Designing an antibody Fv against an OmpR/PhoB-type domain

The target, an OmpR/PhoB-type domain-containing protein from Vibrionales, or possibly one domain of it: MNTDSYPVIEGERLEQNEVLEVSGKVIELNTKLIRNLENGYVVGTMPLAYRKIILFMNRHRGQLFSVRQLKSIGWEGERVTNSSVIVAISEIRSILGDGLILTITGEGYVFQP

The starting antibody: VH: EVKLHQSGAELVNPGASVKISCKAPGYTFTDDAMEWVKQRPGHGLEWIGEINLKNGETNYNEKFKDKATFTADTSSNTAYMQLSSLTSDDSAVYYCAKDIFVYWGQGTTVTVSS VL: DIELTQSPSSMYASLGERVTITCKASQDVGFAVNWFQQKPGKSPKTLIYHYRKLADGVPSRFSGSGSGQDYSLIISSLEFEDMGIYYCLQSHKHPMTFGGGTKLELK

The site combines the target's helical residues A49, Y50, R68, N82, S83, S84, I86, V87, S90 and E91 with its loop residues P47, W75 and E78 through T81. Antibody residues are marked heavy or light, and numbering runs sequentially along each chain. Every structure here is modelled, so read each change in binding as a prediction rather than a measurement. Each mutant is made from and compared with the parent, the best design so far.

1. Would light K53H make predicted binding worse or better? Worse. In CDR-L2, the lysine hydrogen-bonds to target S90, whereas histidine only grazes it, probably for lack of reach. Light F31 gains packing against target E91, but the starting design remains the parent.

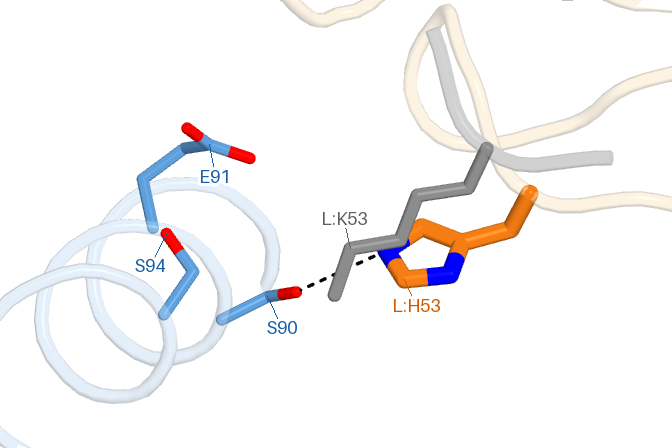
Light K53H, with the old side chain in gray, the new one in orange, and target S90, E91 and S94 in blue. These views use one predicted model apiece and draw its polar contacts as dashes; the description keeps to bonds found in a majority of the models.

2. Does heavy I100Q together with light H94Y impair modelled binding? No, it improves it. In CDR-L3, the histidine rests on target T81 alone, while tyrosine spreads across R79, V80 and T81. The CDR-H3 replacement moves its packing from target S83 to I86. Light M96 also meets target T81, although heavy E57 loses its salt bridge to target R68 and light S91 its hydrogen bond to target S83. Broader coverage of the loop may explain the gain, but neither replacement can be credited alone. Both carry forward.

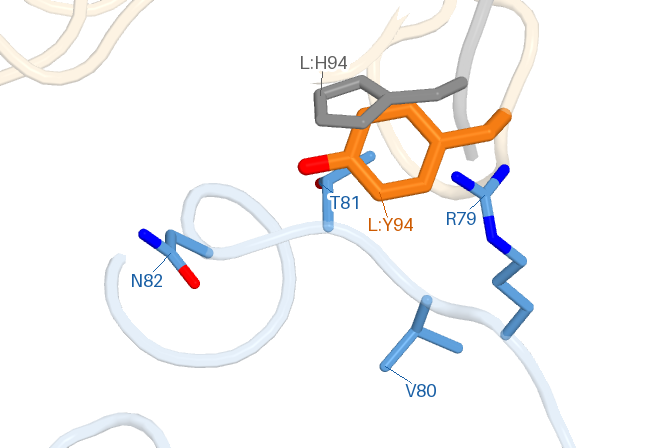
Light H94Y beside target R79, V80, T81 and N82.

3. Does light F31Y with light Y94R help or hurt? It is predicted to hurt. In CDR-L1, the new tyrosine keeps the contact with target Y50 but trades E91 for P47. The arginine retains target T81, gives up R79 and V80, and sits near the positively charged target K71. Lost packing and repulsion are plausible costs, though the two replacements are not separated. The parent stays.

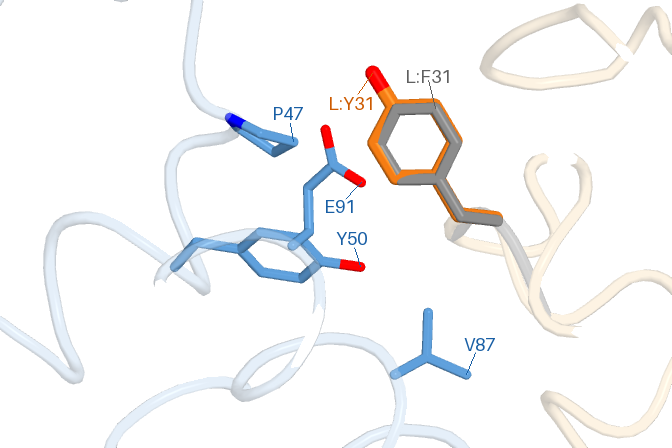
Light F31Y among target P47, Y50, V87 and E91.

4. Does light Y51H raise computed affinity? It doesn't; the prediction is about flat. This CDR-L2 position goes from lying against target E91 to hydrogen-bonding with it, and heavy Q100 gains packing and a hydrogen bond at target S83. The exchange appears roughly even, and the parent keeps its tyrosine.

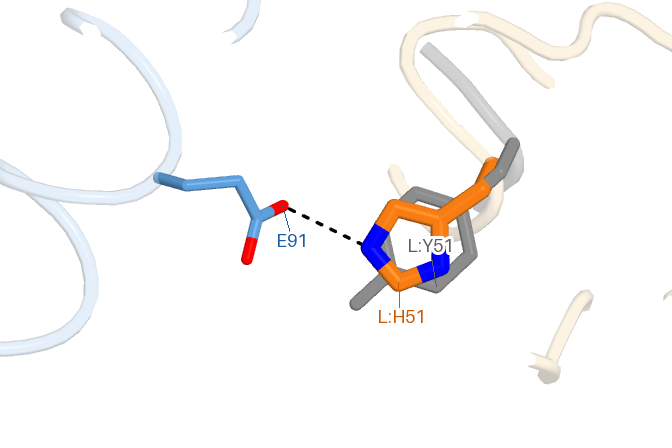
Light Y51H next to target E91.

5. Does light F31V with light Y94R improve binding, or is it a liability? It is predicted to be a severe liability. In the parent, light F31 lies against target Y50 and E91, and light Y94 covers target R79 through T81. The mutant cannot be placed reliably on the target, so its contacts are unknown. Removing both aromatic rings may cost too much packing. Neither replacement is kept.

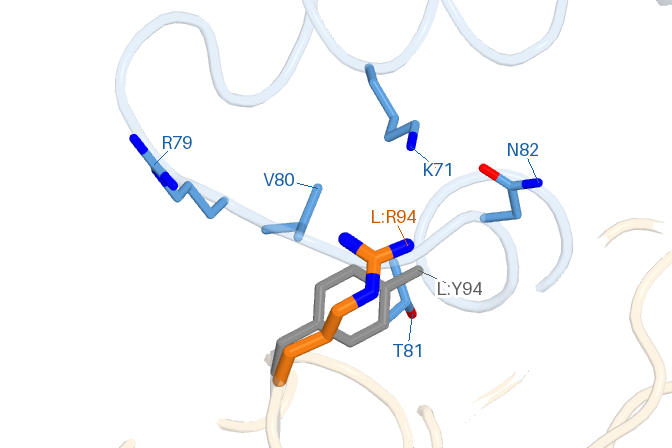
Light Y94R with target K71 and R79 through N82.

6. How does light G30M affect the computed favourability of binding? It goes up. Glycine in CDR-L1 offers only a backbone hydrogen bond to target Y50. Methionine preserves that bond and adds packing against target P47 and Y50, whose rings probably suit a flexible, nonpolar side chain. This mutant becomes the parent.

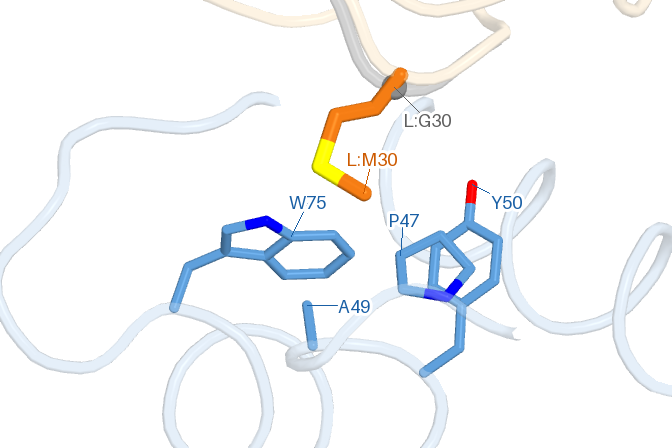
Light G30M beside target P47, A49, Y50 and W75.

7. Would light R52N with light H92Y make a worse binder or a better one? Worse, by prediction. Light R52 in CDR-L2 forms a salt bridge with target E91 and a hydrogen bond with S94; asparagine makes no lasting contact. Light K53 also loses its bond to target S90. In CDR-L3, tyrosine preserves the backbone bonds to target T81 and S84 and the packing on W75 and V80, but its side chain now hydrogen-bonds to W75 and only rests against S84. Either replacement could be responsible, and both are dropped.

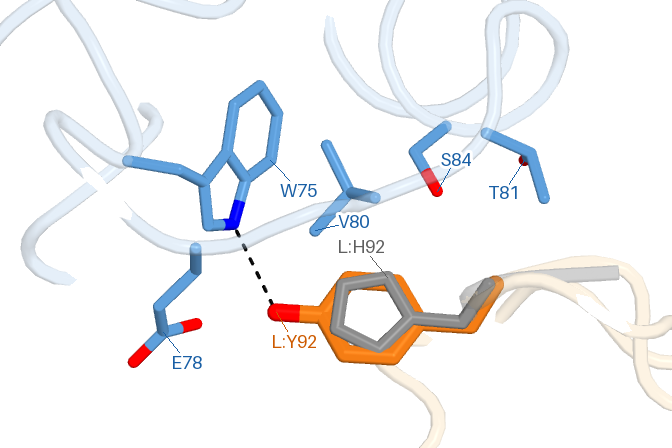
Light H92Y among target W75, E78, V80, T81 and S84.

8. With light M30 now present, does light Y51H impair binding? No; predicted binding is left essentially intact. Packing against target E91 again gives way to a hydrogen bond. Heavy Q100 picks up contact with target S83, while light H50 loses its bond to target S90. Either ring seems acceptable here, and the parent is unchanged.

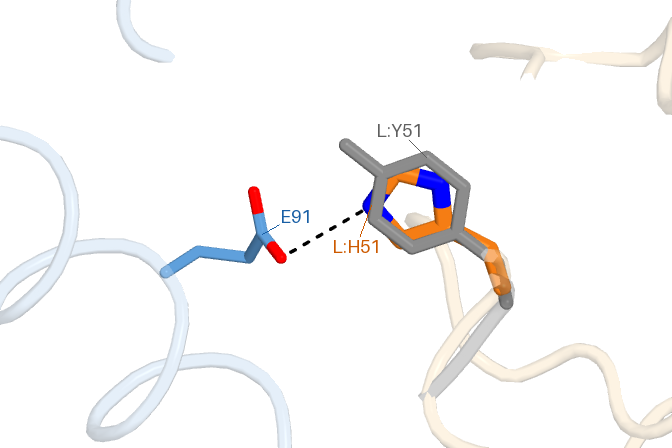
Light Y51H and target E91.

9. Does light K93Y with light Y94T help or hurt modelled binding? It hurts. At light 93 in CDR-L3, the salt bridge to target E78 becomes a hydrogen bond, while contact with V80 persists. At light 94, threonine leaves target V80 and T81 for packing and a backbone hydrogen bond with R79. Light H50 also loses its bond to target S90. The lost charge pair and the smaller side chain may both matter. The parent stays.

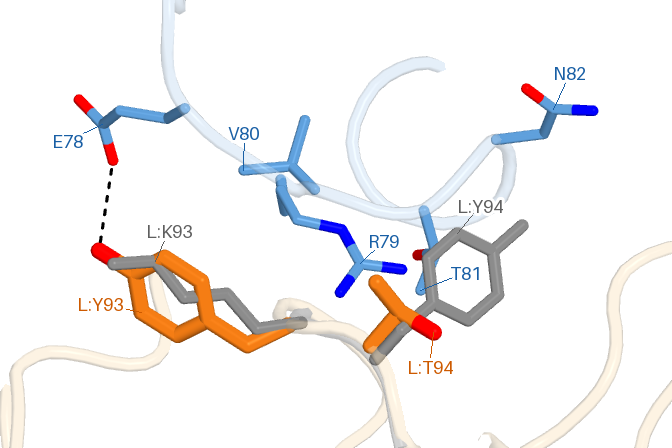
Light K93Y and Y94T along target E78 through N82.

10. Does light M30I raise predicted affinity? It doesn't; it lowers it. Both side chains lie against target P47 and Y50, and the backbone bond to Y50 survives, so the contacts do not explain the difference. Isoleucine branches close to the backbone and may fit less comfortably. Methionine is retained.

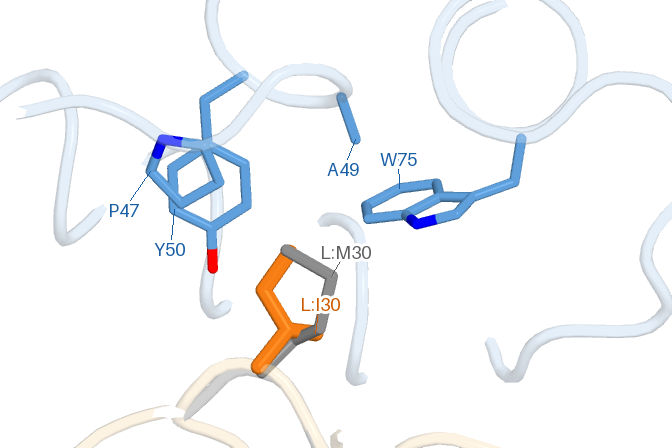
Light M30I beside target P47, A49, Y50 and W75.

11. Does light S91T with light Y94M improve binding, or is it a liability? It is a predicted liability. In CDR-L3, threonine keeps the backbone bond to target T81 and gains a hydrogen bond to target S83, as does heavy Q100. Methionine still touches target T81 but lacks the tyrosine's contact with V80. That loss may outweigh the added bonds, though the threonine's own effect is unknown. Neither carries forward.

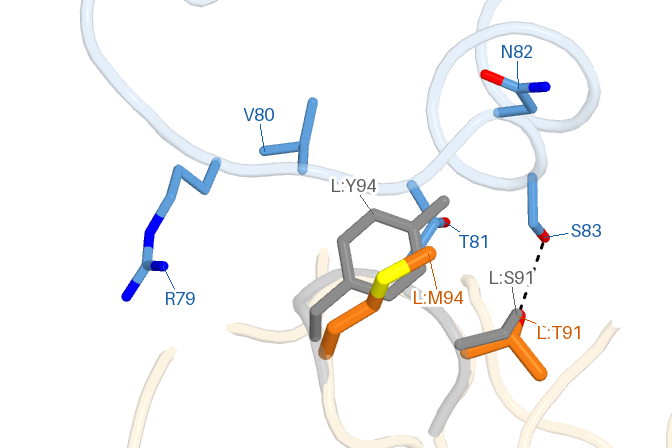
Light Y94M and S91T along target R79 through S83.

12. How do light Y51G and light R52L together affect the computed favourability of binding? It goes down sharply. Neither new residue holds a stable contact, so the packing and salt bridge at target E91 and the hydrogen bond to S94 disappear. Light H50 loses its bond to target S90, though heavy Q100 gains packing on target S83. Glycine and leucine offer no charge to complement a glutamate, and glycine may also loosen CDR-L2. The parent stays.

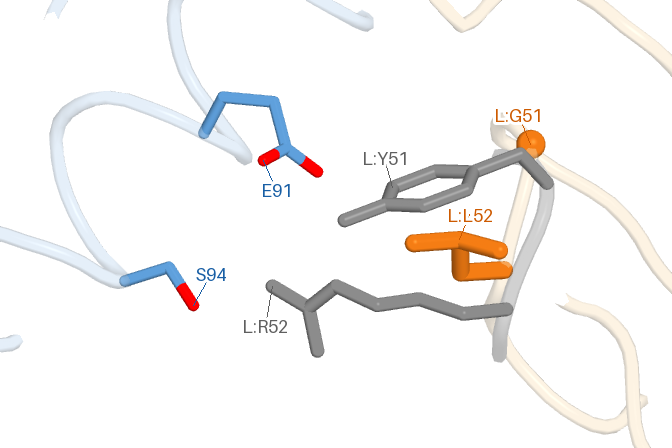
Light R52L and Y51G near target E91 and S94.

13. Would light Y51R with light R52N make predicted binding worse or better? Neither; it is about the same. Asparagine again gives up target E91 and S94, but light 51 now forms a salt bridge with E91 in place of packing. Light K53 loses its bond to target S90, and heavy Q100 gains packing and a hydrogen bond at target S83. Comparison with mutants 7 and 12 suggests that the neighbouring arginine can stand in for the lost one. The parent is retained.

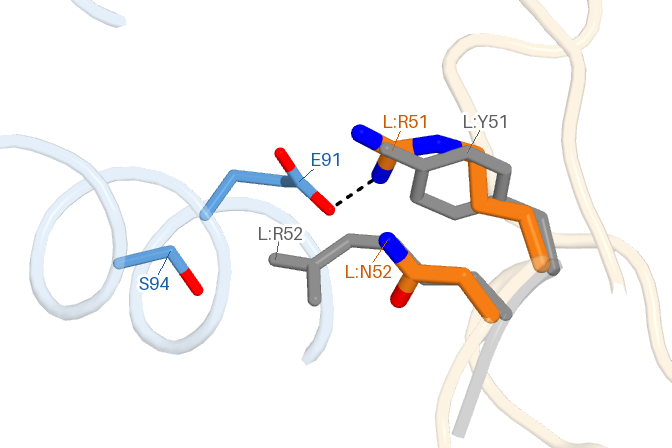
Light R52N and Y51R near target E91 and S94.

14. Does light Y94D impair binding? Yes, modelled binding is impaired. Aspartate lies against target R79 and forms a salt bridge with it, but abandons the tyrosine's contacts with V80 and T81. This lone replacement suggests that covering the loop is worth more than the charge pair, which must compete with water. Tyrosine stays.

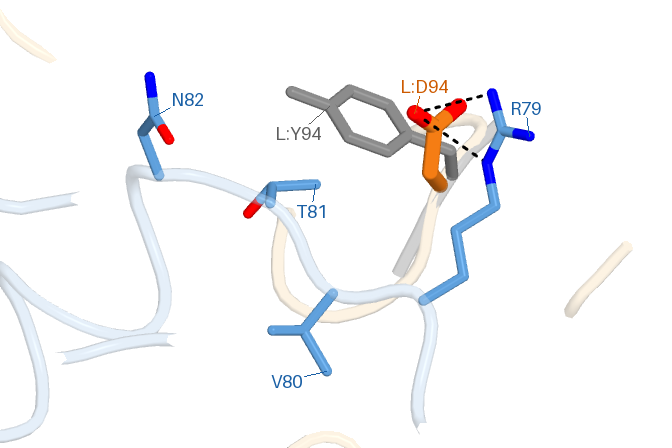
Light Y94D beside target R79, V80, T81 and N82.

15. Does heavy D31Y with light A32V help or hurt? It is predicted to help. In CDR-H1, tyrosine rests on target I86, as aspartate does in the parent, but offers it an uncharged ring. In CDR-L1, alanine scarcely reaches target V87, whereas valine fits against both V87 and S83. Light H50 switches its hydrogen bond from target S90 to E91, and light Y94 gains a backbone bond to target R79. Heavy Q100 leaves target I86, and light R52 loses its bond to target S94. Better nonpolar packing from either replacement could explain the gain. Both enter the parent.

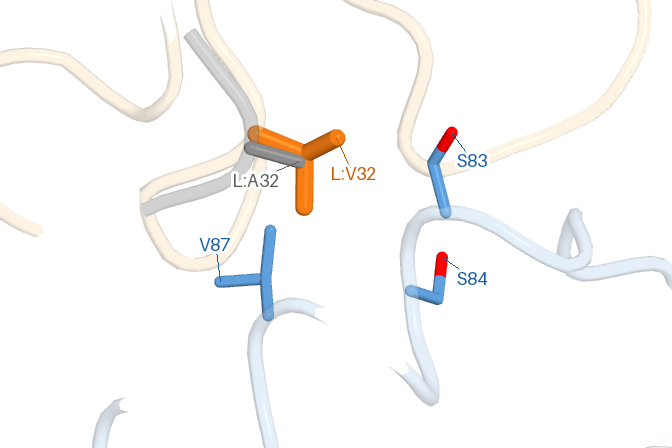
Light A32V beside target S83, S84 and V87.

16. Does light Y94N raise expected affinity? It doesn't; it lowers it. Tyrosine spans target R79 through T81 and bonds to the R79 backbone, while asparagine merely brushes T81. Light F31 loses its packing and light H50 its hydrogen bond at target E91. The salt bridge from heavy E57 to target R68, present again in the parent, also goes. New packing of heavy Y31, heavy Q100 and light V32 on target N82, I86 and S84, respectively, apparently cannot compensate. The parent stays.

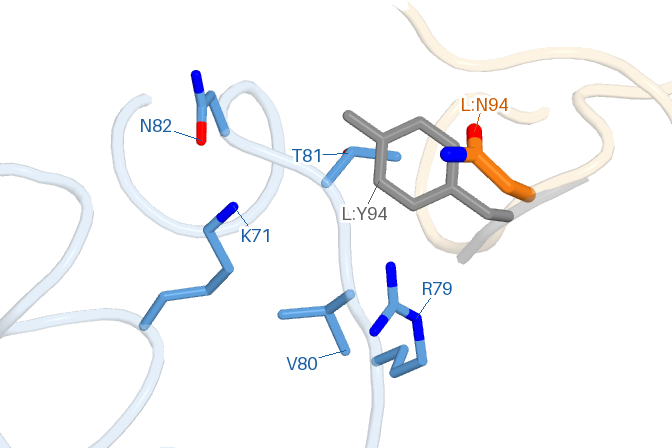
Light Y94N with target K71 and R79 through N82.

The best design is mutant 15, which carries heavy D31Y and I100Q with light G30M, A32V and H94Y. It is predicted to bind far better than the starting antibody, and its interface is modelled with confidence.

Its sequence: VH: EVKLHQSGAELVNPGASVKISCKAPGYTFTYDAMEWVKQRPGHGLEWIGEINLKNGETNYNEKFKDKATFTADTSSNTAYMQLSSLTSDDSAVYYCAKDQFVYWGQGTTVTVSS VL: DIELTQSPSSMYASLGERVTITCKASQDVMFVVNWFQQKPGKSPKTLIYHYRKLADGVPSRFSGSGSGQDYSLIISSLEFEDMGIYYCLQSHKYPMTFGGGTKLELK

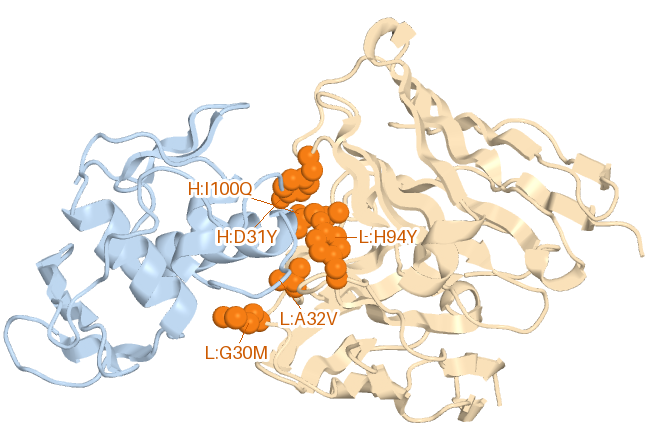
The whole final complex, with the target in pale blue, the antibody in pale orange, and side chains that differ from the start as orange spheres.

The predictions favour an interface carried mainly by the light chain. Along the target's E78 to T81 loop, they favour a broad aromatic side chain, tyrosine, at light 94. Beside it, light K93 pairs with target E78, light S91 and H92 make backbone bonds to target T81, and light M96 adds packing. In CDR-L1, they favour flexible methionine at light 30 against target P47, Y50 and W75, with light F31 alongside. Light V32 against target V87 and heavy Y31 against target I86 are favoured as a pair, while heavy Q100 has no separately established benefit.

Near target S90 and E91, the predictions favour polar and positive side chains, including lysine at light 53, with light H50 also engaging E91. An arginine at light 51 or 52 appears useful, although neither position is among the final model's main contacts. Heavy E57 supplies a negative partner for target R68.

The predictions argue against small polar residues at light 94, isoleucine at light 30 and histidine at light 53. Arginine, threonine and methionine at light 94 also fare poorly, though only paired replacements test them. Above all, they disfavour losing the rings at light 31 and 94 together, or stripping light 51 and 52 of their contacts with target E91.